Substitutions in a nanobody against a RelE/ParE family toxin

The surface that the nanobody covers combines helices with a short strand and loop near the target's N terminus, and it mixes hydrophobic and charged side chains. The target is a RelE/ParE family toxin from a type II toxin-antitoxin system of Alphaproteobacteria.

Target sequence: MPLEILRSPAAEADLFDIWAFIAEDSVSAADRHLRRLMEVLHTLAAAPAMGRERGELAPGLRSFPVGNYALYYRIEGNSLILVRALNAARQAEPDLFID

Starting nanobody sequence: QVQLQESGGGLVQAGGSLRLSCAASGSLLLLYATGWYRQAPGKEREFVAGIDPLGTTYYADSVKGRFTISRDNAKNTVYLQMNSLKPEDTAVYYCAVDLRWSLSLSIYASGNMDYWGQGTQVTVSS

Here is the predicted structure of the unmutated complex.
Amino acid sequence: MPLEILRSPAAEADLFDIWAFIAEDSVSAADRHLRRLMEVLHTLAAAPAMGRERGELAPGLRSFPVGNYALYYRIEGNSLILVRALNAARQAEPDLFID
Amino acid sequence: QVQLQESGGGLVQAGGSLRLSCAASGSLLLLYATGWYRQAPGKEREFVAGIDPLGTTYYADSVKGRFTISRDNAKNTVYLQMNSLKPEDTAVYYCAVDLRWSLSLSIYASGNMDYWGQGTQVTVSS
């Protein structure tokens, strides 16, 4: 069975900010982009090892690129926890992943 | 954190139609599994319809073909279009969301959702 998908409060805010940024130009494009992100999360829930290990940023953290963004997640029990969704060009630092 | 507000309930004759709305604030509904539930006096709350982030819809057998769930992401609102209403549809209708992205019909039926609205009354007279 695929993992259940949960999102941290910071990840929820990240996804809202991504949607809002794109929606200024096109609500339909914003919707499509978030749907793509959710589809990738569904894929990761079925195969969580697909993401690159990012233990240098936080224990157990993995990342996976989606277009201009990267999804940062970890596995807890039967759940995939989306920790952050950040611009891929941004240099990731450990302080971005403090719970 | 998510706040849900139902509207659109009221009194309607059997065979009539109503559209319920569930407006959300504090987060985007497209990130959640969203469901409509109902509770008649003296009965347990039961699942009516659900929609997941990918747009997959789920219906209780008792409403299939008569009710339609939909989502308008621009308005951050989920709707329940109720057609061919019967007196047995009389209940308080609640919208609810769950942080688990992917839910099965059996999980929807359990009614273990994370956030609930306050409910809107639907009364169907014969």
């Amino acid at each position: 069975m695929p993992l259940e998908i949960l999102r941290s409060p910071a990840a929820e805010a990240d996804l809202f900010d991504i949607w809002a940024f794109i929606a200024e130009d096109s609500v339909s494009a914003a919707d499509r982009h978030l749907r793509r992100l959710m589809e990738v999360l569904h894929t990761l829930a079925a195969a969580p090892a697909m993401g690159r290990e990012r233990g240098e940023l936080a224990p157990g953290l993995r990342s996976f690129p989606v277009g201009n963004y990267a999804l940062y997640y970890r596995i807890e029990g039967n759940s995939l926890i989306l920790v952050r969704a950040l611009n891929a060009a941004r240099q990731a630092e450990p302080d971005l992943f403090i719970d | 954190q998510v706040q849900l507000q139902e509207s659109g309930g009221g009194l309607v004759q059997a065979g009539g139609s109503l559209r319920l709305s569930c407006a959300a604030s504090g987060s985007l509904l497209l990130l959640y599994a969203t469901g409509w539930y109902r509770q008649a006096p003296g009965k347990e709350r039961e699942f009516v319809a659900g929609i997941d982030p990918l747009g997959t819809t789920y219906y209780a057998d008792s409403v299939k073909g008569r009710f339609t769930i939909s989502r308008d992401n621009a308005k951050n609102t989920v709707y329940l279009q109720m057609n061919s209403l019967k007196p047995e549809d009389t209940a308080v209708y609640y919208c609810a969301v769950d942080l688990r992205w992917s839910l099965s019909l059996s999980i929807y039926a359990s009614g273990n959702m994370d956030y609930w609205g306050q409910g809107t009354q639907v009364t169907v007279s014969s």

All structures and binding changes described here are computed, not measured. Residues are numbered sequentially along each chain, without an antibody numbering scheme.

Round 1 makes the substitution L28G in CDR1. The starting design has no reliable placement on the target, so no contacts can be assigned to its Leu28. Compared with the start, L28G produces equivalent predicted binding. Gly28 makes no lasting contact with the target, and the substitution is not kept.

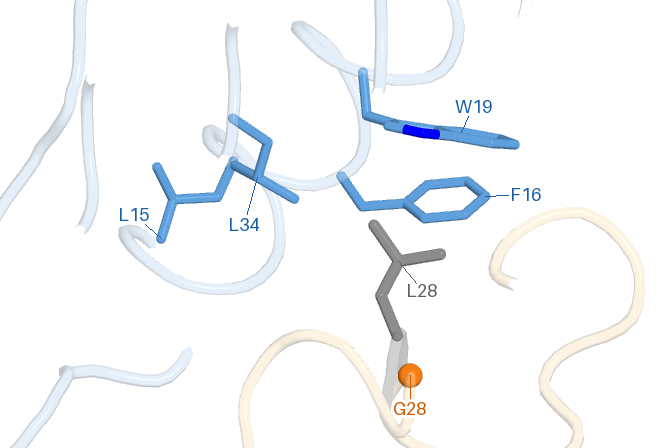
L28G is shown with the old side chain in gray, the new residue in orange and target Leu15, Phe16, Trp19 and Leu34 in blue. Dashes in these pictures mark polar contacts in a single prediction; the text follows the consensus of the predictions, so the two can differ.

Round 2 tests W101L in CDR3, where the partners of Trp101 are likewise undefined. Predicted affinity stays about as it is. Leu101 forms a backbone-to-backbone hydrogen bond with target Ile5 and lies against Ile5, Arg7, Met38 and Leu41, but these contacts bring no evident gain, and Trp101 stays.

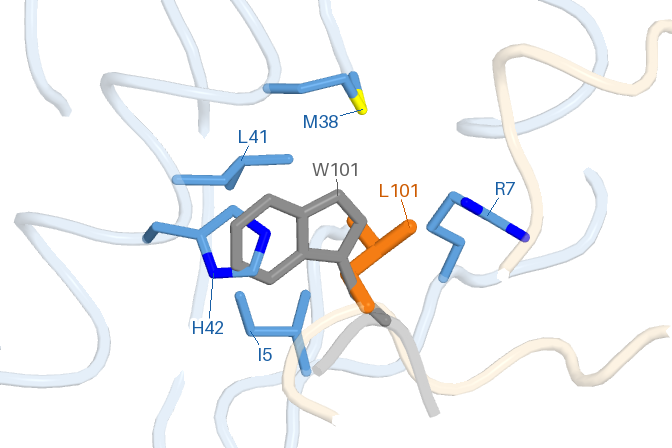
W101L is shown with target Ile5, Arg7, Met38, Leu41 and His42.

Round 3 introduces L103S, at another CDR3 position without assignable contacts. This variant is predicted to bind better and becomes the best design so far. The nanobody now has a defined placement, with Ser103 just grazing target His42. A small polar residue may fit here more easily than leucine, although so light a contact explains little.

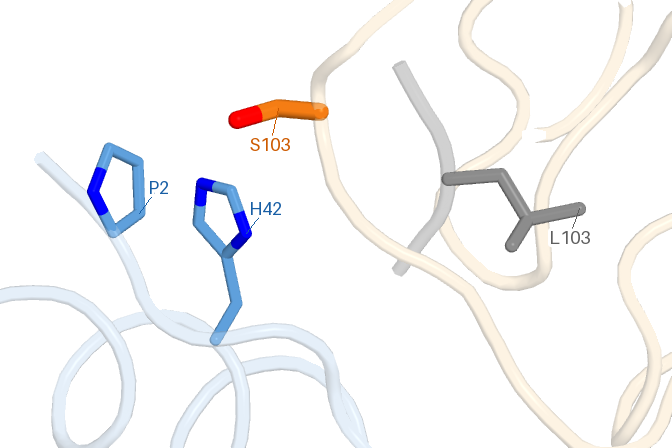
L103S is shown near target Pro2 and His42, with the old binder superimposed on the new pose.

Round 4 tests W101R. Binder Trp101 now pairs its backbone with that of target Ile5 and rests against Ile5, Met38 and His42. Compared with the best design so far, W101R produces far looser predicted binding and is dropped. The placement is lost, probably because a charged side chain suits this largely hydrophobic site poorly.

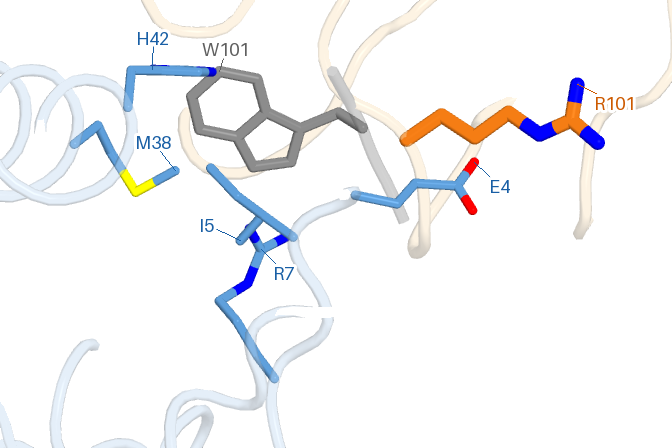
W101R is shown with target Glu4, Ile5, Arg7, Met38 and His42.

Round 5 makes L99E in CDR3, where Leu99 only brushes target Ile5, Leu6, Arg7 and Glu12. The substitution improves predicted affinity and is carried forward. Glu99 makes a backbone hydrogen bond to Arg7, while binder Leu31 gains contact with Arg7 and binder Tyr32 meets and hydrogen-bonds to Glu12. An acidic residue plausibly suits the neighborhood of the positive Arg7 and helps CDR1 settle.

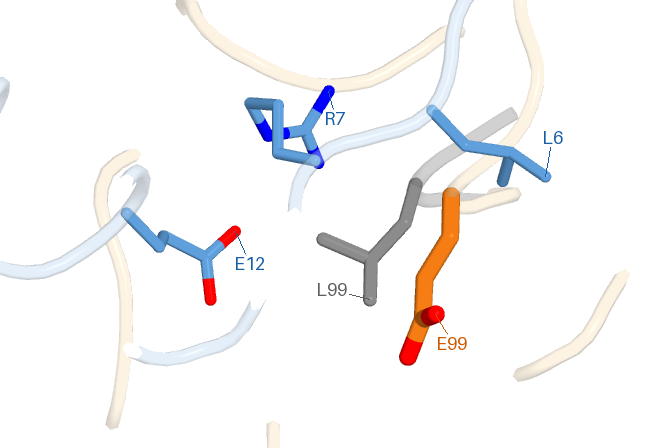
L99E is shown with target Leu6, Arg7 and Glu12.

Round 6 combines L31Y+I107L. In CDR1, Leu31 has a backbone hydrogen bond to target Arg7 and sits against Arg7, Leu15 and Met38, while Ile107 in CDR3 scarcely reaches target Glu4. The variant is predicted to bind far worse and is set aside. It has no dependable placement. Crowding by tyrosine at the more engaged position is a reasonable guess, but the two effects are not separated.

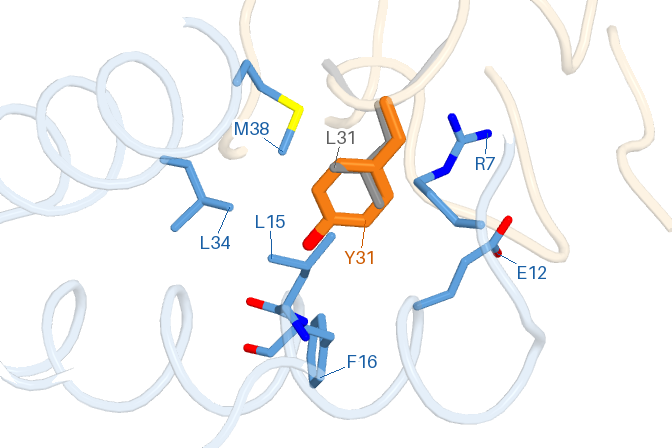
L31Y is shown with target Arg7, Glu12, Leu15, Phe16, Leu34 and Met38.

Round 7 tests W101T, with binder Trp101 still bonded to the backbone of target Ile5 and touching Ile5, Met38 and His42. The substitution produces far looser predicted binding and is not kept. No stable arrangement emerges. Threonine could in principle make the same backbone bond, which suggests that the large ring spanning strand and helix is what matters.

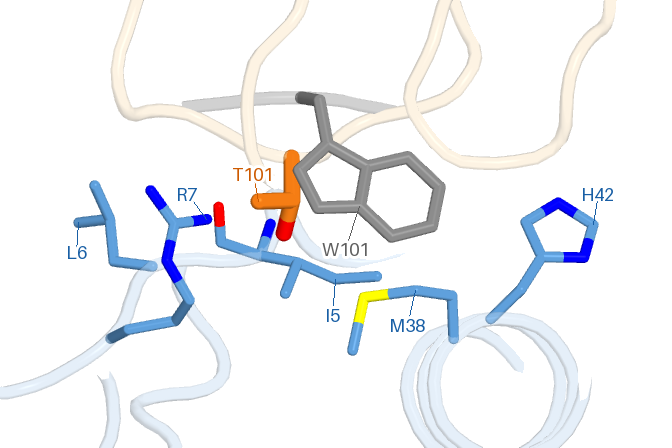
The W101T variant is overlaid on the earlier design's pose, beside target Ile5, Leu6, Arg7, Met38 and His42.

Round 8 makes G55A in CDR2, where Gly55 lightly touches target Arg35. Expected affinity is essentially unchanged, and glycine stays. Ala55 touches Arg35 just as lightly, so the added methyl group appears to meet neither an obstacle nor a useful surface.

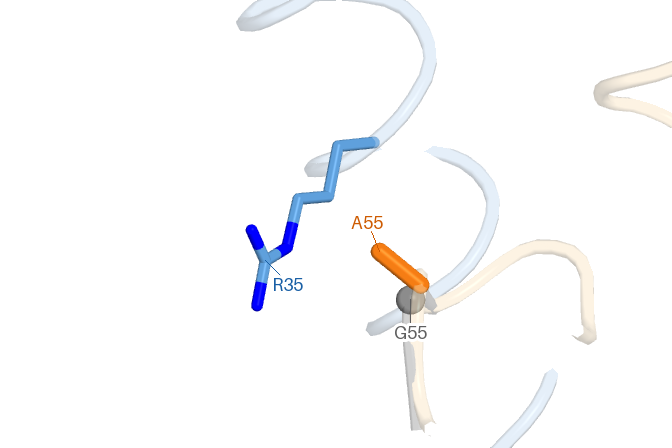
G55A is shown beside target Arg35.

Round 9 combines P53W+S103K. Pro53 in CDR2 lies against target Met38, and Ser103 in CDR3 now touches and hydrogen-bonds to target His42. The variant is predicted to bind far worse and is discarded. It cannot be placed with confidence. Tryptophan may be too bulky beside Met38, and lysine may be unable to reproduce the short serine hydrogen bond; either or both could be responsible.

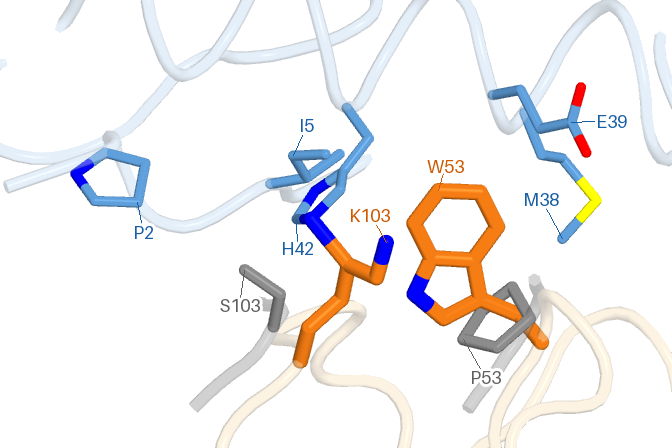
P53W+S103K is shown with target Pro2, Ile5, Met38, Glu39 and His42.

Round 10 tests E99D, shortening a binder residue that makes a backbone hydrogen bond to target Arg7. Compared with the best design so far, E99D produces equivalent predicted binding, so Glu99 stays. Asp99 keeps the bond but lies near the like charge of target Glu12. Binder Ser102 gains contact with target Glu4, while binder Tyr32 loses its packing against Glu12. Either acid seems to serve, as might be expected for a bond involving the backbone.

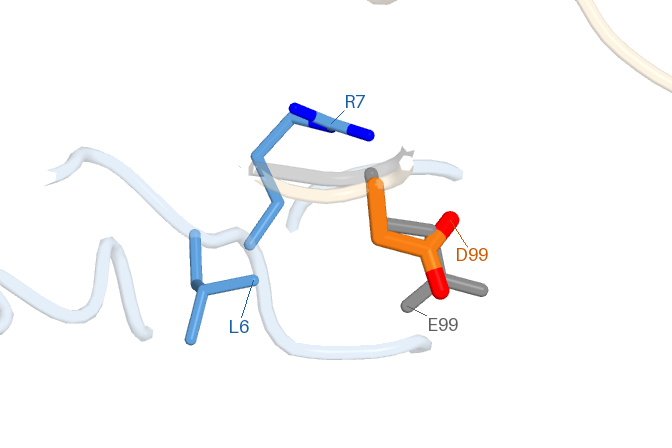
E99D is shown with target Leu6 and Arg7.

Round 11 makes L28D, at a point where binder Leu28 rests on target Phe16 and Trp19. The substitution greatly weakens predicted affinity and is dropped. The nanobody loses its defined position, probably because a carboxylate is costly to bury against two aromatic rings. Glycine was tolerated here in round 1, but that design had no established interface to lose.

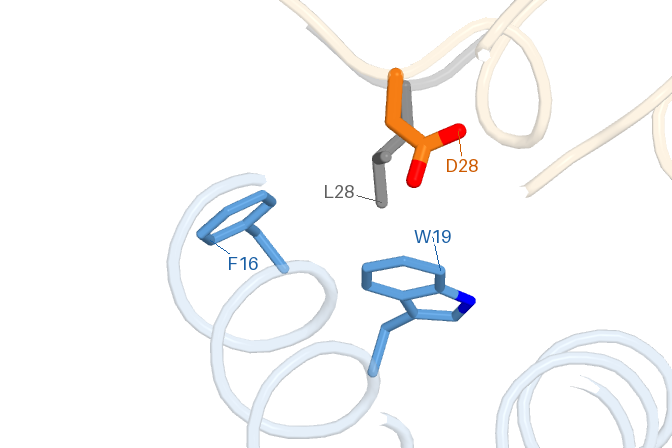
The L28D variant is overlaid on the earlier design's pose, beside target Phe16 and Trp19.

Round 12 tests L54M in CDR2. Leu54 makes a backbone hydrogen bond to target Arg35 and contacts Met38, Glu39 and His42. The variant is predicted to bind better and becomes the best design so far. Met54 keeps those packing partners without the hydrogen bond. Binder Leu30 and framework Asn73 now reach target Trp19, while binder Leu31 leaves Met38. The flexible, unbranched methionine may let the nanobody settle differently along the helices.

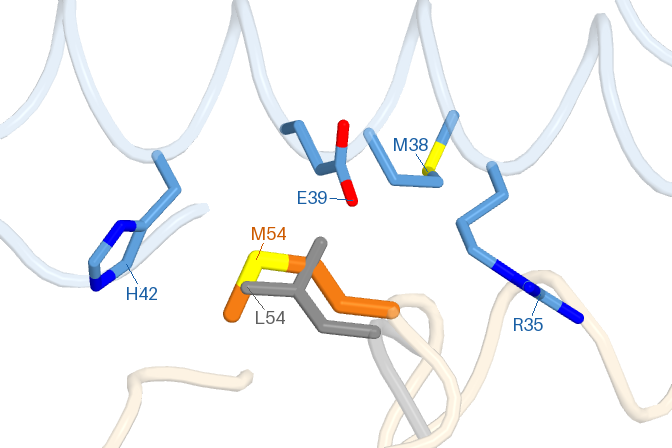
L54M is shown with target Arg35, Met38, Glu39 and His42.

Round 13 makes P53M, replacing the binder proline that lies against target Met38. It produces far looser predicted binding and is not kept. No reliable placement remains. Both variants lacking this proline fare badly, which suggests that its compact shape or its restraint on the CDR2 backbone is needed.

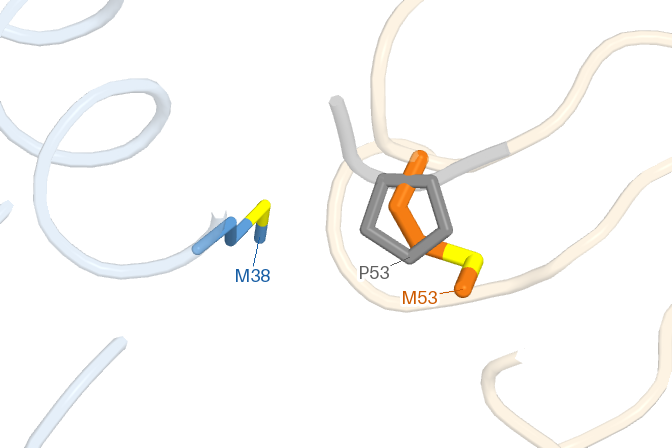
P53M is shown beside target Met38.

Round 14 tests L105I in CDR3, where Leu105 has no persistent contact with the target. Predicted affinity is left about as it is, and leucine stays. Ile105 is equally unengaged, so this conservative exchange probably falls outside the interface.

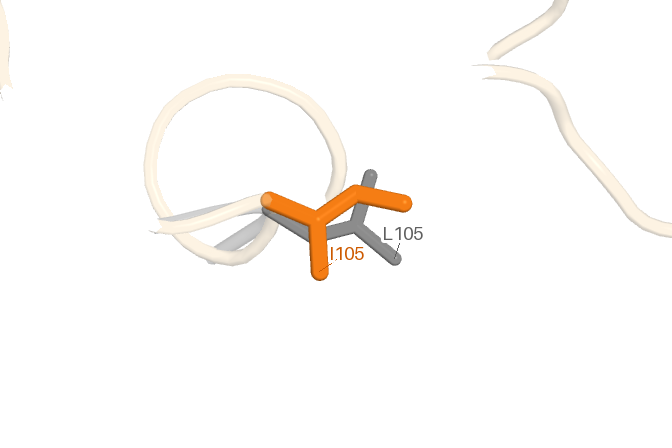
L105I is shown with no target residue near enough to be drawn.

Round 15 combines L28F+Y32W in CDR1. Leu28 at this stage contacts target Phe16, and Tyr32 touches and hydrogen-bonds to target Glu12. The variant is predicted to bind better, and both substitutions are carried forward. Phe28 covers both Phe16 and Trp19 of the target, and Trp32 keeps the Glu12 hydrogen bond. Binder Leu31, Ala74 and Glu99 gain contacts with target Met38, Trp19 and Leu6, respectively, while binder Ser27 loses a hydrogen bond to Glu12 and binder Leu30 leaves Trp19. Broader aromatic packing is a plausible cause, although this round alone cannot divide the credit.

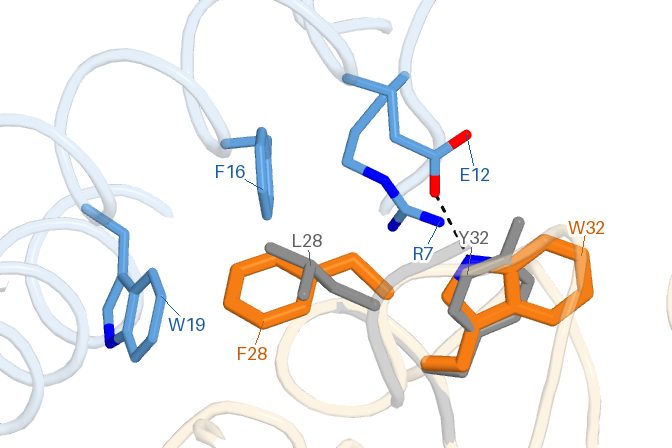
L28F+Y32W is shown with target Arg7, Glu12, Phe16 and Trp19.

Round 16 makes L31W. Binder Leu31 holds its backbone hydrogen bond to target Arg7 and sits among Arg7, Glu12, Leu15 and Met38. Compared with the best design so far, L31W produces far looser predicted binding and is dropped. Trp31 keeps the bond and most neighbors but trades Met38 for target Phe16 and Leu34. Binder Trp32 loses its hydrogen bond to Glu12, and binder Ala74 parts from target Val27. The large ring probably pushes other parts of the interface out of position.

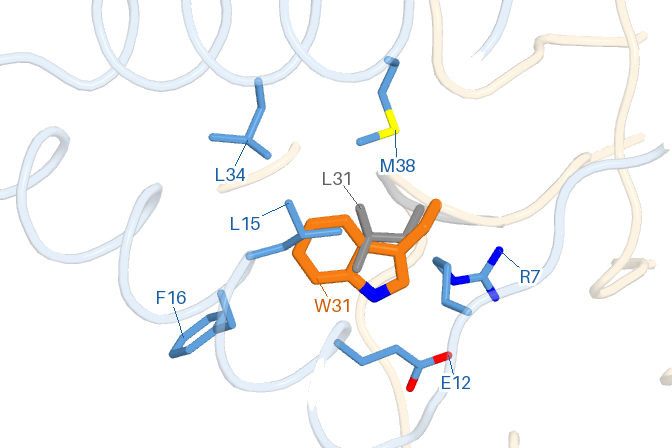
L31W is shown with target Arg7, Glu12, Leu15, Phe16, Leu34 and Met38.

Round 17 tests F28L, replacing the binder phenylalanine that covers target Phe16 and Trp19 while retaining binder Trp32. The substitution weakens predicted affinity, so Phe28 stays. Leu28 still reaches both rings, and binder Ser27 regains its bond to target Glu12. However, Trp32 loses its own bond to Glu12, and binder Leu31 and Ala74 lose contact with target Met38 and Trp19, respectively. Phenylalanine therefore contributes in this background, perhaps by holding CDR1 in a position that supports the surrounding contacts.

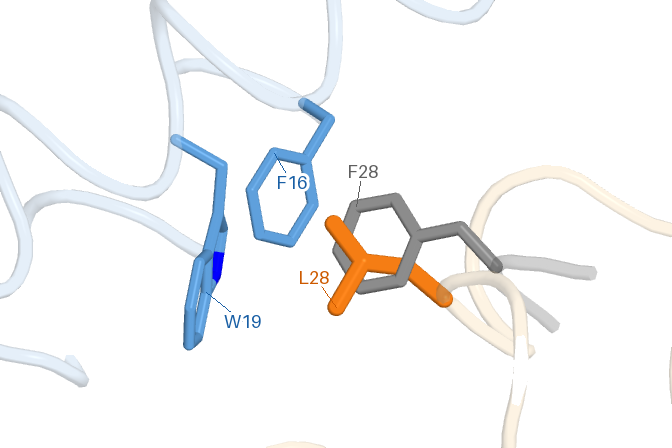
F28L is shown with target Phe16 and Trp19.

The best design overall comes from round 15 and carries L28F+Y32W+L54M+L99E+L103S. It is predicted to bind far better than the start, and its interface is modelled with confidence.

Final nanobody sequence: QVQLQESGGGLVQAGGSLRLSCAASGSFLLLWATGWYRQAPGKEREFVAGIDPMGTTYYADSVKGRFTISRDNAKNTVYLQMNSLKPEDTAVYYCAVDERWSSSLSIYASGNMDYWGQGTQVTVSS

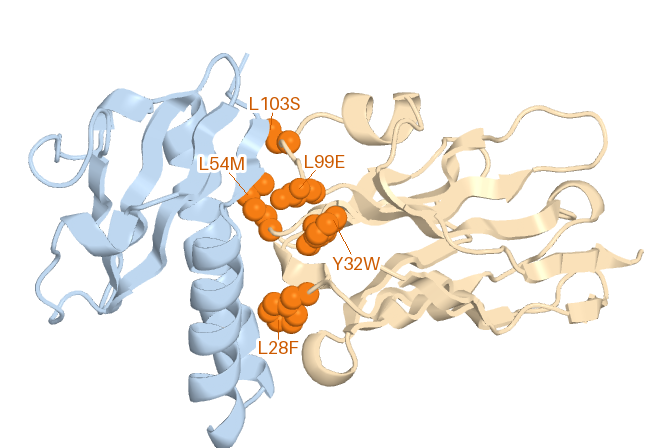
The whole final complex is shown with the target in pale blue, the binder in pale orange and the side chains that differ from the start as orange spheres.

The predictions favor a binder that covers the target's hydrophobic helical surface while pairing with its strand. Binder Trp101 links the two, bonding to the backbone of target Ile5 and lying against Met38 and His42. The target's Phe16 and Trp19 favor a hydrophobic partner at binder position 28, with phenylalanine ahead of leucine, and framework Asn73 and Ala74 also cover Trp19. Around target Met38, the favored binder residues are a moderately sized leucine at 31, a compact proline at 53 and a flexible methionine at 54.

Polar contacts border this core. The predictions favor either acid at binder position 99 near target Arg7, and a small hydrogen-bonding serine at 103 beside target His42. Binder Trp32 hydrogen-bonds to target Glu12, though no advantage over tyrosine is established, and binder Arg100, which is never varied, forms a salt bridge with target Glu4. Conservative changes at binder positions 55 and 105 offer little. The predictions argue against aspartate at 28, bulky aromatic residues at 31, larger replacements for Pro53, and a charged or small polar residue in place of Trp101.